The target is a helix-turn-helix transcriptional regulator from Actinomycetes, possibly just one domain of it.

Target sequence: MTENQGSGVMVRRVGTPEDLGAAIADIRKQRGMTQQELGEWTGLHRQYVGLLETGQVSAQVRRLLDLVGLLGYEIVLVPRGAPVEPSTDDDA

Starting nanobody, numbered sequentially along the chain: QVQLQESGGGLVQAGGSLRLSCAVSGITVSTSNMYWYRQAPGKQRELVAIIWNDGTTKYADSAKGRFTISRDNTKNTVYLQMDNLKPEDTAVYYCNALNVGGDYWGQGTQVTVSS

Computed backbone of the complex, before any changes:
């Protein structure tokens, strides 16, 4: 039986449309999907997936990222179902 | 040492059915996102079915209405029920798990559908 070749923790921080697009492209490739396949599964044309992956997002998405950043927060992409727990602190 | 072990493949006549199993150890199926992929000879591997950690499912167009992904959390096992099989379904089928710990693959099980 061949041992599993897992790729490790998949956490991505995104602050800009370019960060989001790059993260999506990296995750898609890691998941073994083409832009065409991802589009088919999400109801999107491949061209749209390609534009998204280069950071060309709608004004609504851009406004969301700007708003989150202004508030001092960032969006993090994690696998679905990852525990949402506070980070470990050294405070006793 | 995470292990995913597929079973249940084999030779079946067109129109028949098979149930694939993926027995998982080292990680918990109910907190993972579980996937079935397949790869036909000479083709790129393709995603067939998803069951996410919350139990919701999604299917490739080629699988809708014929395939059903499910899981048994007490046995830590994922299934793919394949009905009305066609020669085009002939492929090696792979189980895949994704969670915060990593991205894990099984060795695959061969499904052959004769006309």
């Amino acid at each position: 039986m061949t041992e599993n070749q897992g790729s490790g923790v998949m956490v991505r921080r995104v602050g800009t449309p370019e960060d989001l697009g790059a993260a999506i492209a990296d995750i898609r490739k890691q998941r073994g999907m083409t832009q065409q396949e991802l589009g088919e599964w999400t109801g999107l044309h491949r061209q749209y997936v390609g534009l998204l992956e280069t950071g060309q997002v709608s004004a609504q998405v851009r406004r969301l990222l700007d708003l989150v950043g202004l508030l001092g927060y960032e969006i993090v992409l994690v696998p679905r179902g990852a525990p949402v727990e506070p980070s470990t602190d050294d405070d006793a | 040492q995470v292990q995913l072990q597929e079973s249940g493949g084999g030779l079946v006549q067109a129109g028949g059915s098979l149930r694939l199993s993926c027995a998982v150890s080292g990680i918990t199926v109910s907190t993972s996102n579980m996937y079935w992929y397949r790869q036909a000879p000479g083709k790129q591997r393709e995603l067939v079915a998803i069951i996410w950690n919350d139990g919701t499912t999604k299917y490739a167009d080629s699988a809708k209405g014929r395939f059903t992904i499910s899981r048994d959390n007490t046995k830590n096992t994922v299934y793919l029920q394949m009905d009305n099989l066609k020669p085009e379904d002939t492929a090696v089928y792979y189980c895949n798990a994704l969670n915060v710990g990593g991205d894990y693959w099984g060795q695959g099980t061969q499904v052959t559908v004769s006309s």

Every structure here, and every gain or loss in affinity, is a computational estimate rather than a measurement.

## Variant 1: positions 35 and 103

With proline in place of Tyr35 and lysine in place of Asp103, predicted affinity falls sharply. In the starting nanobody, our first incumbent, Tyr35 packs against target Arg31, while Asp103 forms a salt bridge with that arginine and a backbone hydrogen bond with target Ser7. The variant has no reliable pose, so its contacts are unknown. Lysine probably repels the arginine, and proline may distort the strand.

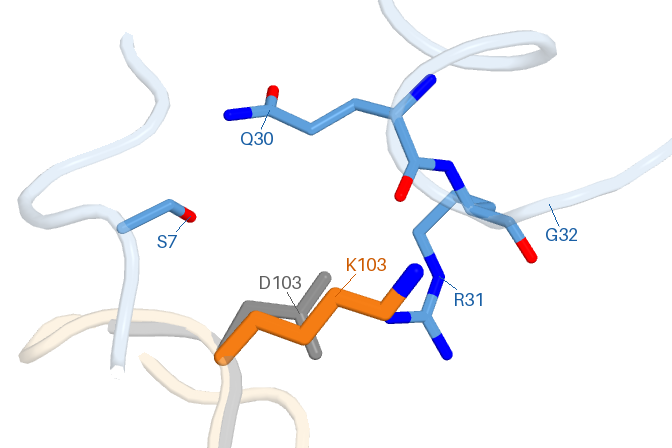
Lysine in place of Asp103, overlaid on the incumbent's pose near target Ser7, Gln30 and Arg31, with the old side chain gray, the new orange and target residues blue. Dashes in these pictures mark polar contacts in a single prediction; the discussion ignores those that don't recur across predictions.

## Variant 2: positions 35 and 52

Aspartate goes in place of both Tyr35 and Trp52, and predicted affinity falls steeply, leaving no credible complex. The original rings lie against target Arg31 and Arg80, respectively. Aspartate offers arginine a complementary charge, but may be too small to replace that broad packing surface.

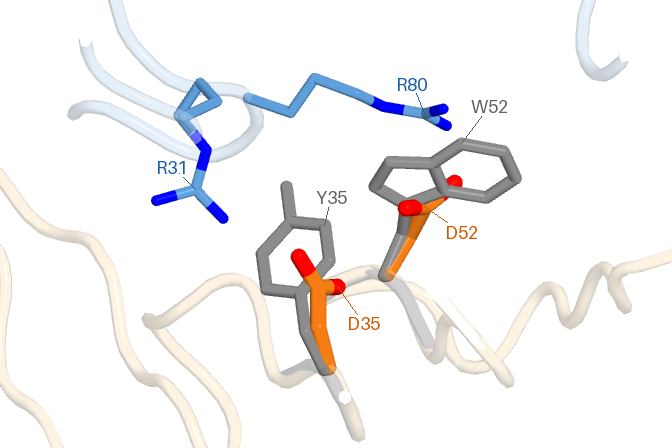
Aspartates in place of Tyr35 and Trp52, overlaid on the incumbent's pose by target Arg31 and Arg80.

## Variant 3: positions 54 and 102

Predicted affinity falls far with threonine in place of Asp54 and asparagine in place of Gly102. The binding geometry becomes uncertain. Threonine cannot keep Asp54's salt bridge to target Arg80. Gly102 only grazes target Gly8, but glycine allows unusual backbone angles that the CDR3 loop may need.

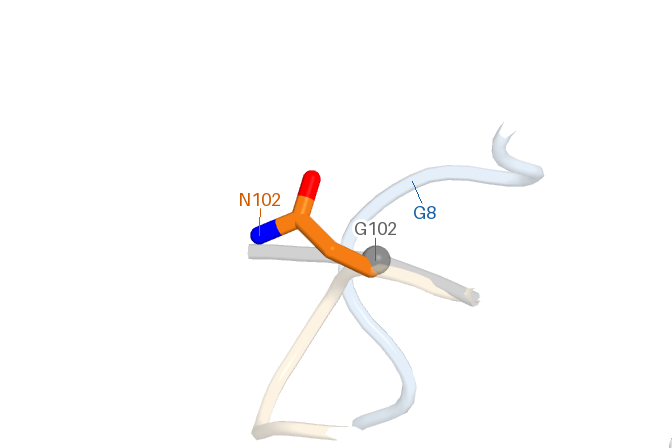
Asparagine in place of Gly102, overlaid on the incumbent's pose near target Gly8.

## Variant 4: positions 56 and 102

Tyrosine in place of Thr56 and leucine in place of Gly102 bring a large fall in predicted affinity. The old residues merely brush target Arg80 and Gly8, respectively, so lost contacts hardly explain the absence of a dependable pose. Added bulk or reduced loop flexibility might.

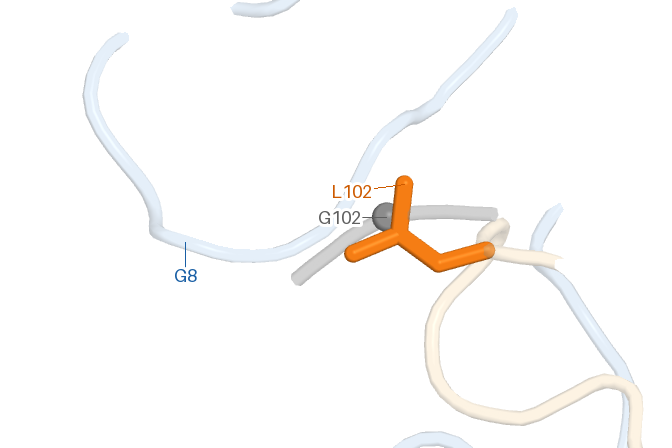
Leucine in place of Gly102, with target Gly8.

## Variant 5: positions 96 and 102

With glycine in place of Asn96 and proline in place of Gly102, predicted affinity falls heavily. No convincing pose emerges. Glycine lacks the side chain with which Asn96 could hydrogen-bond to target Arg31, and proline restricts the loop. Either could be responsible.

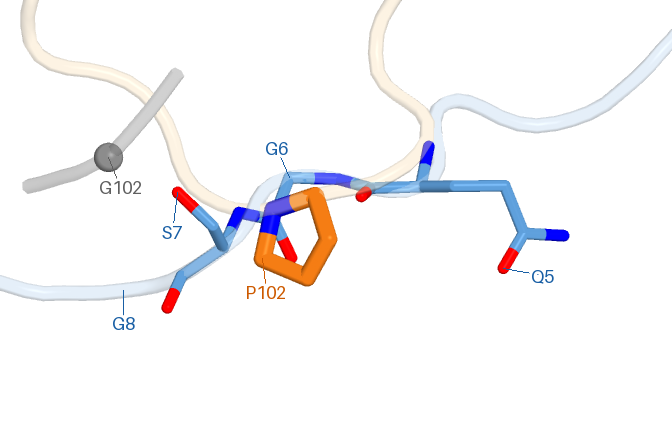
Proline in place of Gly102, overlaid on the incumbent's pose beside target Gln5 through Gly8.

## Variant 6: positions 35 and 100

This variant has phenylalanine in place of Tyr35 and isoleucine in place of Val100, and predicted affinity rises. Phe35 still packs on target Arg31, suggesting that the tyrosine hydroxyl is dispensable. Val100 rests on target Pro83, whereas the slightly longer isoleucine also reaches Ala82, plausibly covering more nonpolar surface. Neither mutation is tested alone, and both carry forward in the new incumbent.

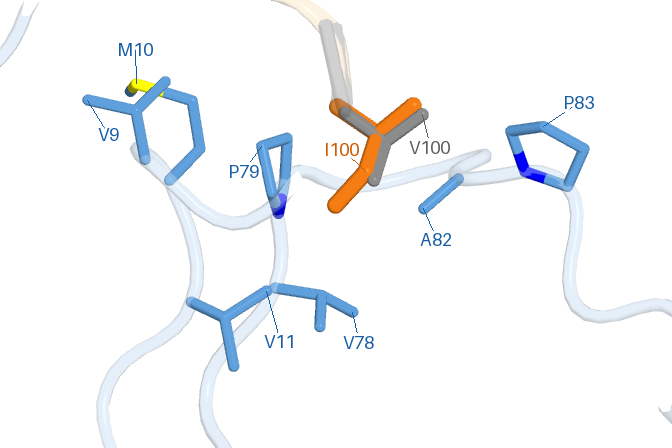
Isoleucine in place of Val100, among target residues including Val78, Ala82 and Pro83.

## Variant 7: positions 58 and 101

Predicted affinity falls sharply with tyrosine in place of Lys58 and leucine in place of Gly101. Tyr58 keeps the packing on target Trp41 but loses lysine's hydrogen bond to its backbone. Leu101, like the glycine, makes only glancing contact.

The pose also shifts. Binder Tyr37 gains a hydrogen bond to target Arg31, but binder Leu98 stops packing on that arginine, and binder Leu47 loses a backbone hydrogen bond to target Glu37. These losses seem to outweigh the gain.

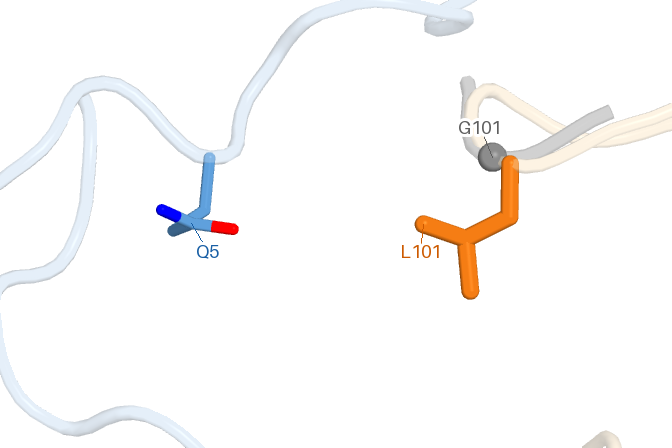
Leucine in place of Gly101, with target Gln5.

## Variant 8: positions 33 and 100

Isoleucine in place of Asn33, together with lysine in place of Ile100, makes predicted affinity fall a long way. The variant cannot be placed with confidence. Asn33 packs on target Arg80 and hydrogen-bonds to its backbone, a bond that isoleucine's side chain cannot make. Lysine, meanwhile, would bring charge to the nonpolar patch at target Ala82 and Pro83.

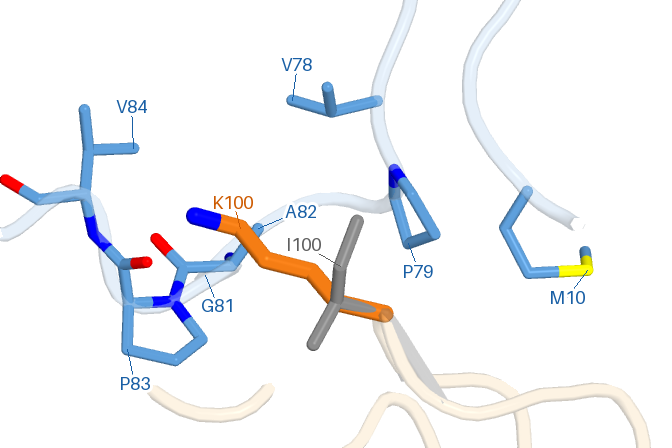
Lysine in place of Ile100, overlaid on the incumbent's pose near target Val78, Ala82 and Pro83.

## Variant 9: positions 50 and 58

With phenylalanine in place of Ile50 and leucine in place of Lys58, the fall in predicted affinity is large. Both original residues pack on target Trp41, and the variant has no trustworthy pose. Phenylalanine may crowd the tryptophan, while leucine gives up lysine's hydrogen bond. Hydrophobicity alone appears insufficient here.

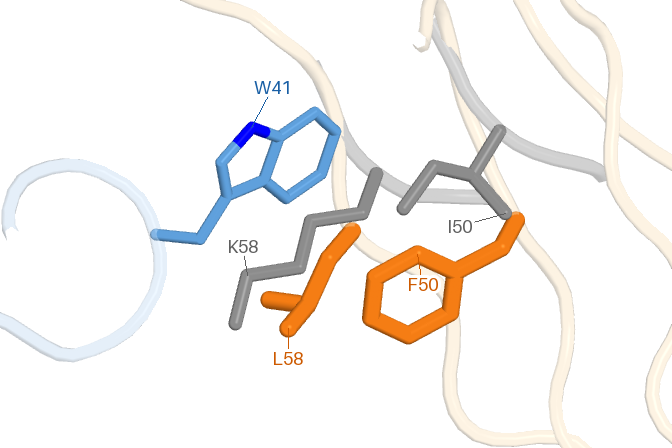
Phenylalanine in place of Ile50 and leucine in place of Lys58, with target Trp41.

## Variant 10: positions 99 and 100

Leucine in place of Asn99 and methionine in place of Ile100 cause predicted affinity to fall. Position 99 stays marginal to the interface. Met100 keeps target Ala82 and reaches Val11, Val78 and Pro79, but leaves Pro83. Wider contact need not mean a better fit, and methionine's flexibility may carry a cost.

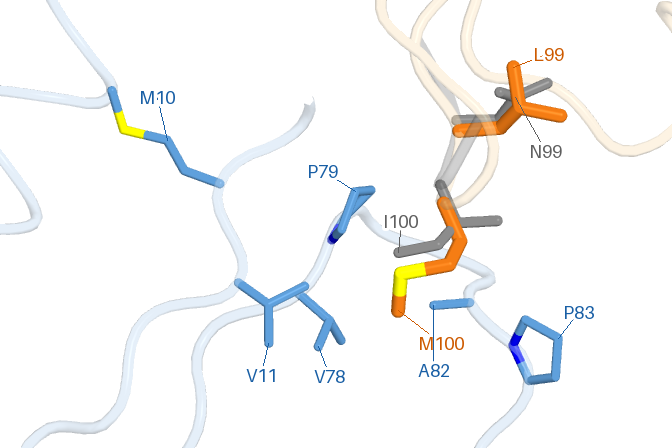
Leucine in place of Asn99 and methionine in place of Ile100, near target Val11, Val78, Pro79 and Ala82.

## Variant 11: positions 99 and 101

Predicted affinity falls with threonine in place of Asn99 and proline in place of Gly101. Both positions touch the target only lightly before and after, so the contacts explain little. Proline may constrain the loop unfavorably.

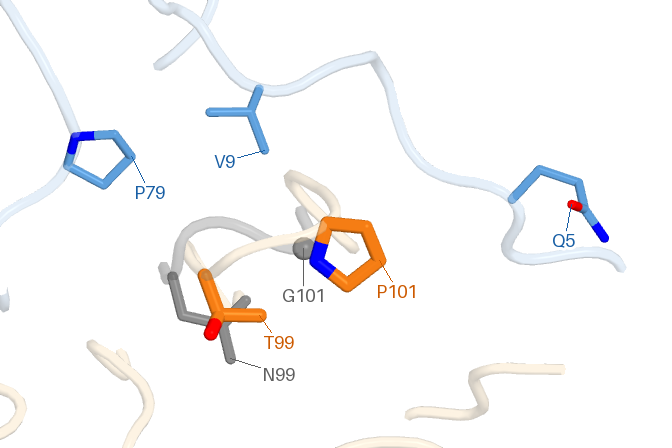
Threonine in place of Asn99 and proline in place of Gly101, with target Gln5, Val9 and Pro79.

## Variant 12: positions 53 and 104

Phenylalanine in place of Asn53 and threonine in place of Tyr104 give a rise in predicted affinity. In the incumbent, Asn53 only skims target Arg80 and Gly81. Phe53 packs on both, as suits a flat ring beside an arginine and exposed glycine backbone. Thr104 gives up tyrosine's packing on target Gln5 and finds no stable partner. The new ring is a plausible source of the gain, though it is not tested separately. This variant becomes the incumbent.

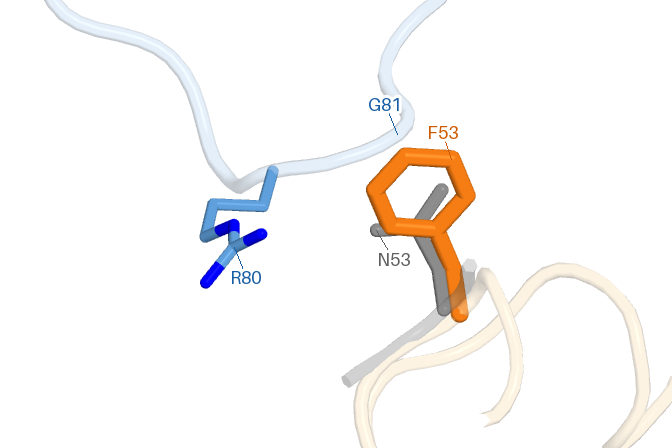
Phenylalanine in place of Asn53, with target Arg80 and Gly81.

## Variant 13: positions 50 and 103

With valine in place of Ile50 and tyrosine in place of Asp103, predicted affinity falls steeply. No clear pose is found. Asp103 in this incumbent hydrogen-bonds to target Gln30 as well as pairing with Arg31, and tyrosine removes its charge. The shorter valine may also loosen packing on target Trp41.

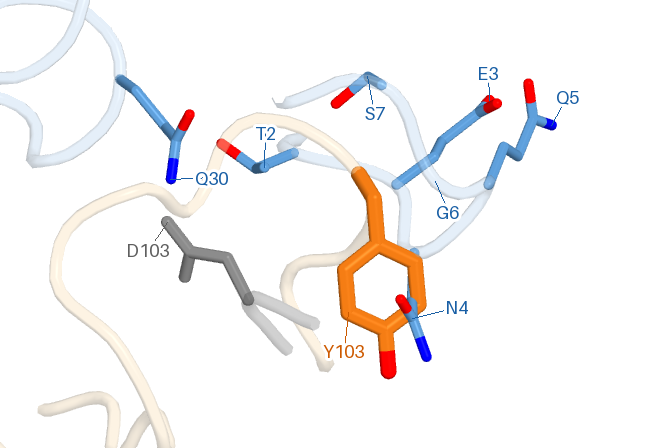
Tyrosine in place of Asp103, overlaid on the incumbent's pose near target Gln30 and Thr2 through Ser7.

## Variant 14: positions 35 and 103

Next come lysine in place of Phe35 and glutamate in place of Asp103, and predicted affinity falls sharply. The pose is again unresolved. Lysine swaps the ring against target Arg31 for a like charge. Glutamate keeps the negative charge but may be too long for aspartate's bonds, although the lysine alone could explain the result.

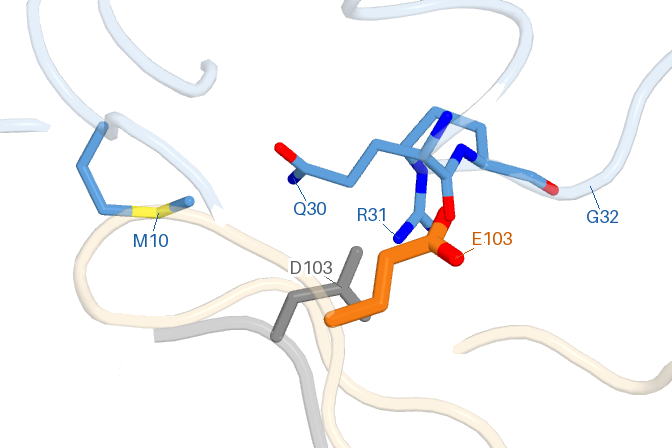
Glutamate in place of Asp103, overlaid on the incumbent's pose by target Gln30 and Arg31.

## Variant 15: positions 102 and 103

A large fall in predicted affinity follows from aspartate in place of Gly102 and phenylalanine in place of Asp103. No reliable complex results. Phenylalanine cannot make the polar bonds to target Gln30 and Arg31. Moving the acid to position 102, which only brushes target Met10, apparently fails to compensate, and it removes the glycine too.

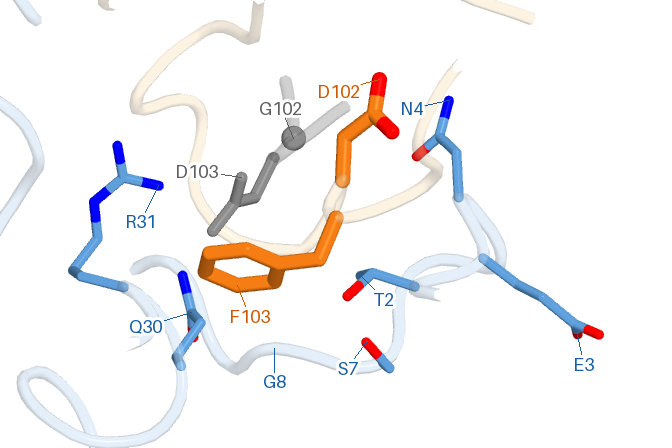
Aspartate in place of Gly102 and phenylalanine in place of Asp103, overlaid on the incumbent's pose near target Gly8, Gln30 and Arg31.

## Variant 16: positions 59 and 100

With phenylalanine in place of both Tyr59 and Ile100, predicted affinity falls. Position 59 grazes target Trp41 either way. Ile100 in the incumbent packs on target Val78, Ala82 and Pro83, and Phe100 trades Val78 for Val11. Binder Asp103 also loses its hydrogen bond to target Gln30, hinting that the ring disturbs the loop.

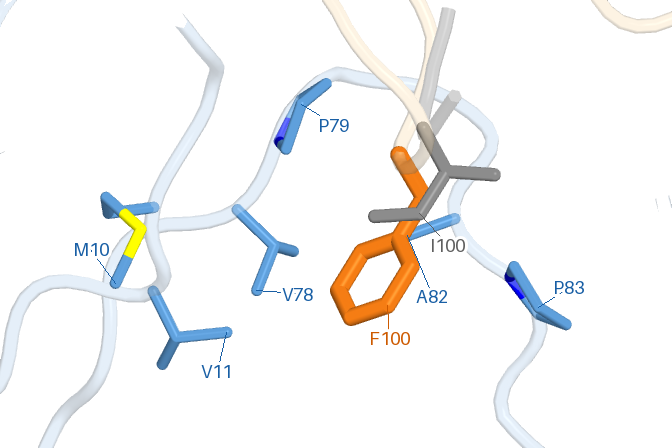
Phenylalanine in place of Ile100, with target Val11, Val78, Ala82 and Pro83.

## Variant 17: positions 59 and 100

Predicted affinity falls with histidine in place of Tyr59 and threonine in place of Ile100. His59 remains at the fringe of target Trp41. Thr100 keeps target Ala82 and Pro83 but loses Val78, and is probably too short and polar for this patch.

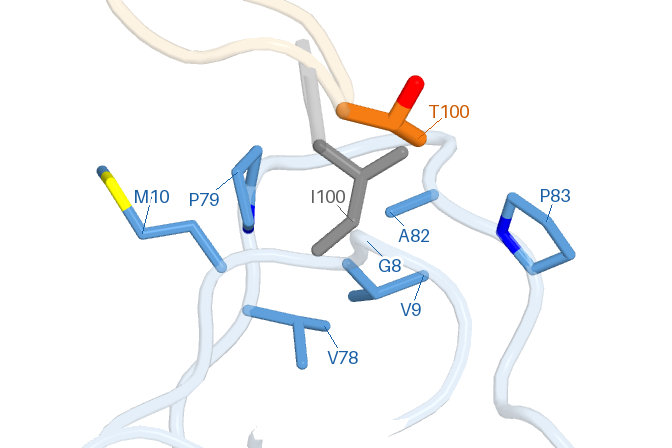
Threonine in place of Ile100, with target Val78, Ala82 and Pro83.

## What the predictions favor

The best design is variant 12, carrying Phe35, Phe53, Ile100 and Thr104. Its predicted affinity is far above the starting nanobody's, and its modelled interface is moderately confident.

Final sequence: QVQLQESGGGLVQAGGSLRLSCAVSGITVSTSNMFWYRQAPGKQRELVAIIWFDGTTKYADSAKGRFTISRDNTKNTVYLQMDNLKPEDTAVYYCNALNIGGDTWGQGTQVTVSS

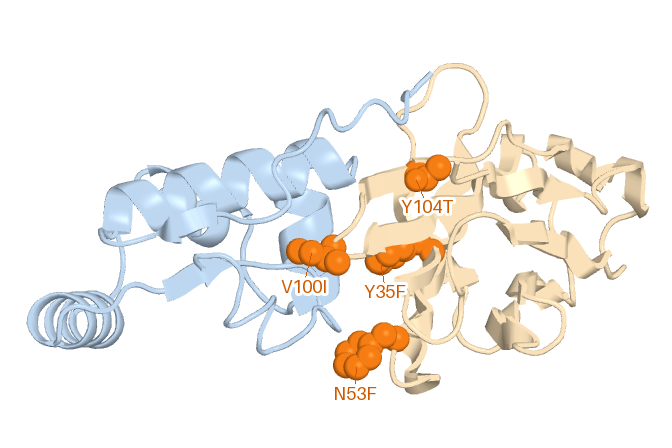
The final complex, with the target pale blue, the binder pale orange and side chains that differ from the start as orange spheres.

Because the mutations come in pairs, preferences at single positions are inferences. Around target Arg31, the predictions favor an aromatic ring at binder position 35, packing from Leu98, hydrogen bonds from Tyr37 and Asn96, and a salt bridge from Asp103, which also bonds to target Gln30. At target Arg80, they favor binder Asn33 for its hydrogen bond and rings at positions 52 and 53.

Target Trp41 is covered by binder Leu47, Ile50, Lys58 and Ala60, and no replacement tried at 50 or 58 comes out ahead. The nonpolar patch of target Val78, Ala82 and Pro83 appears best served by a medium-sized, branched hydrophobe, isoleucine, at binder position 100.

The predictions argue against positive charge beside target Arg31, against exchanging the binder's arginine-packing rings for small acids, and against replacing Asp103. They also favor keeping binder Gly101 and Gly102, which make little contact but may let the loop take the shape it needs.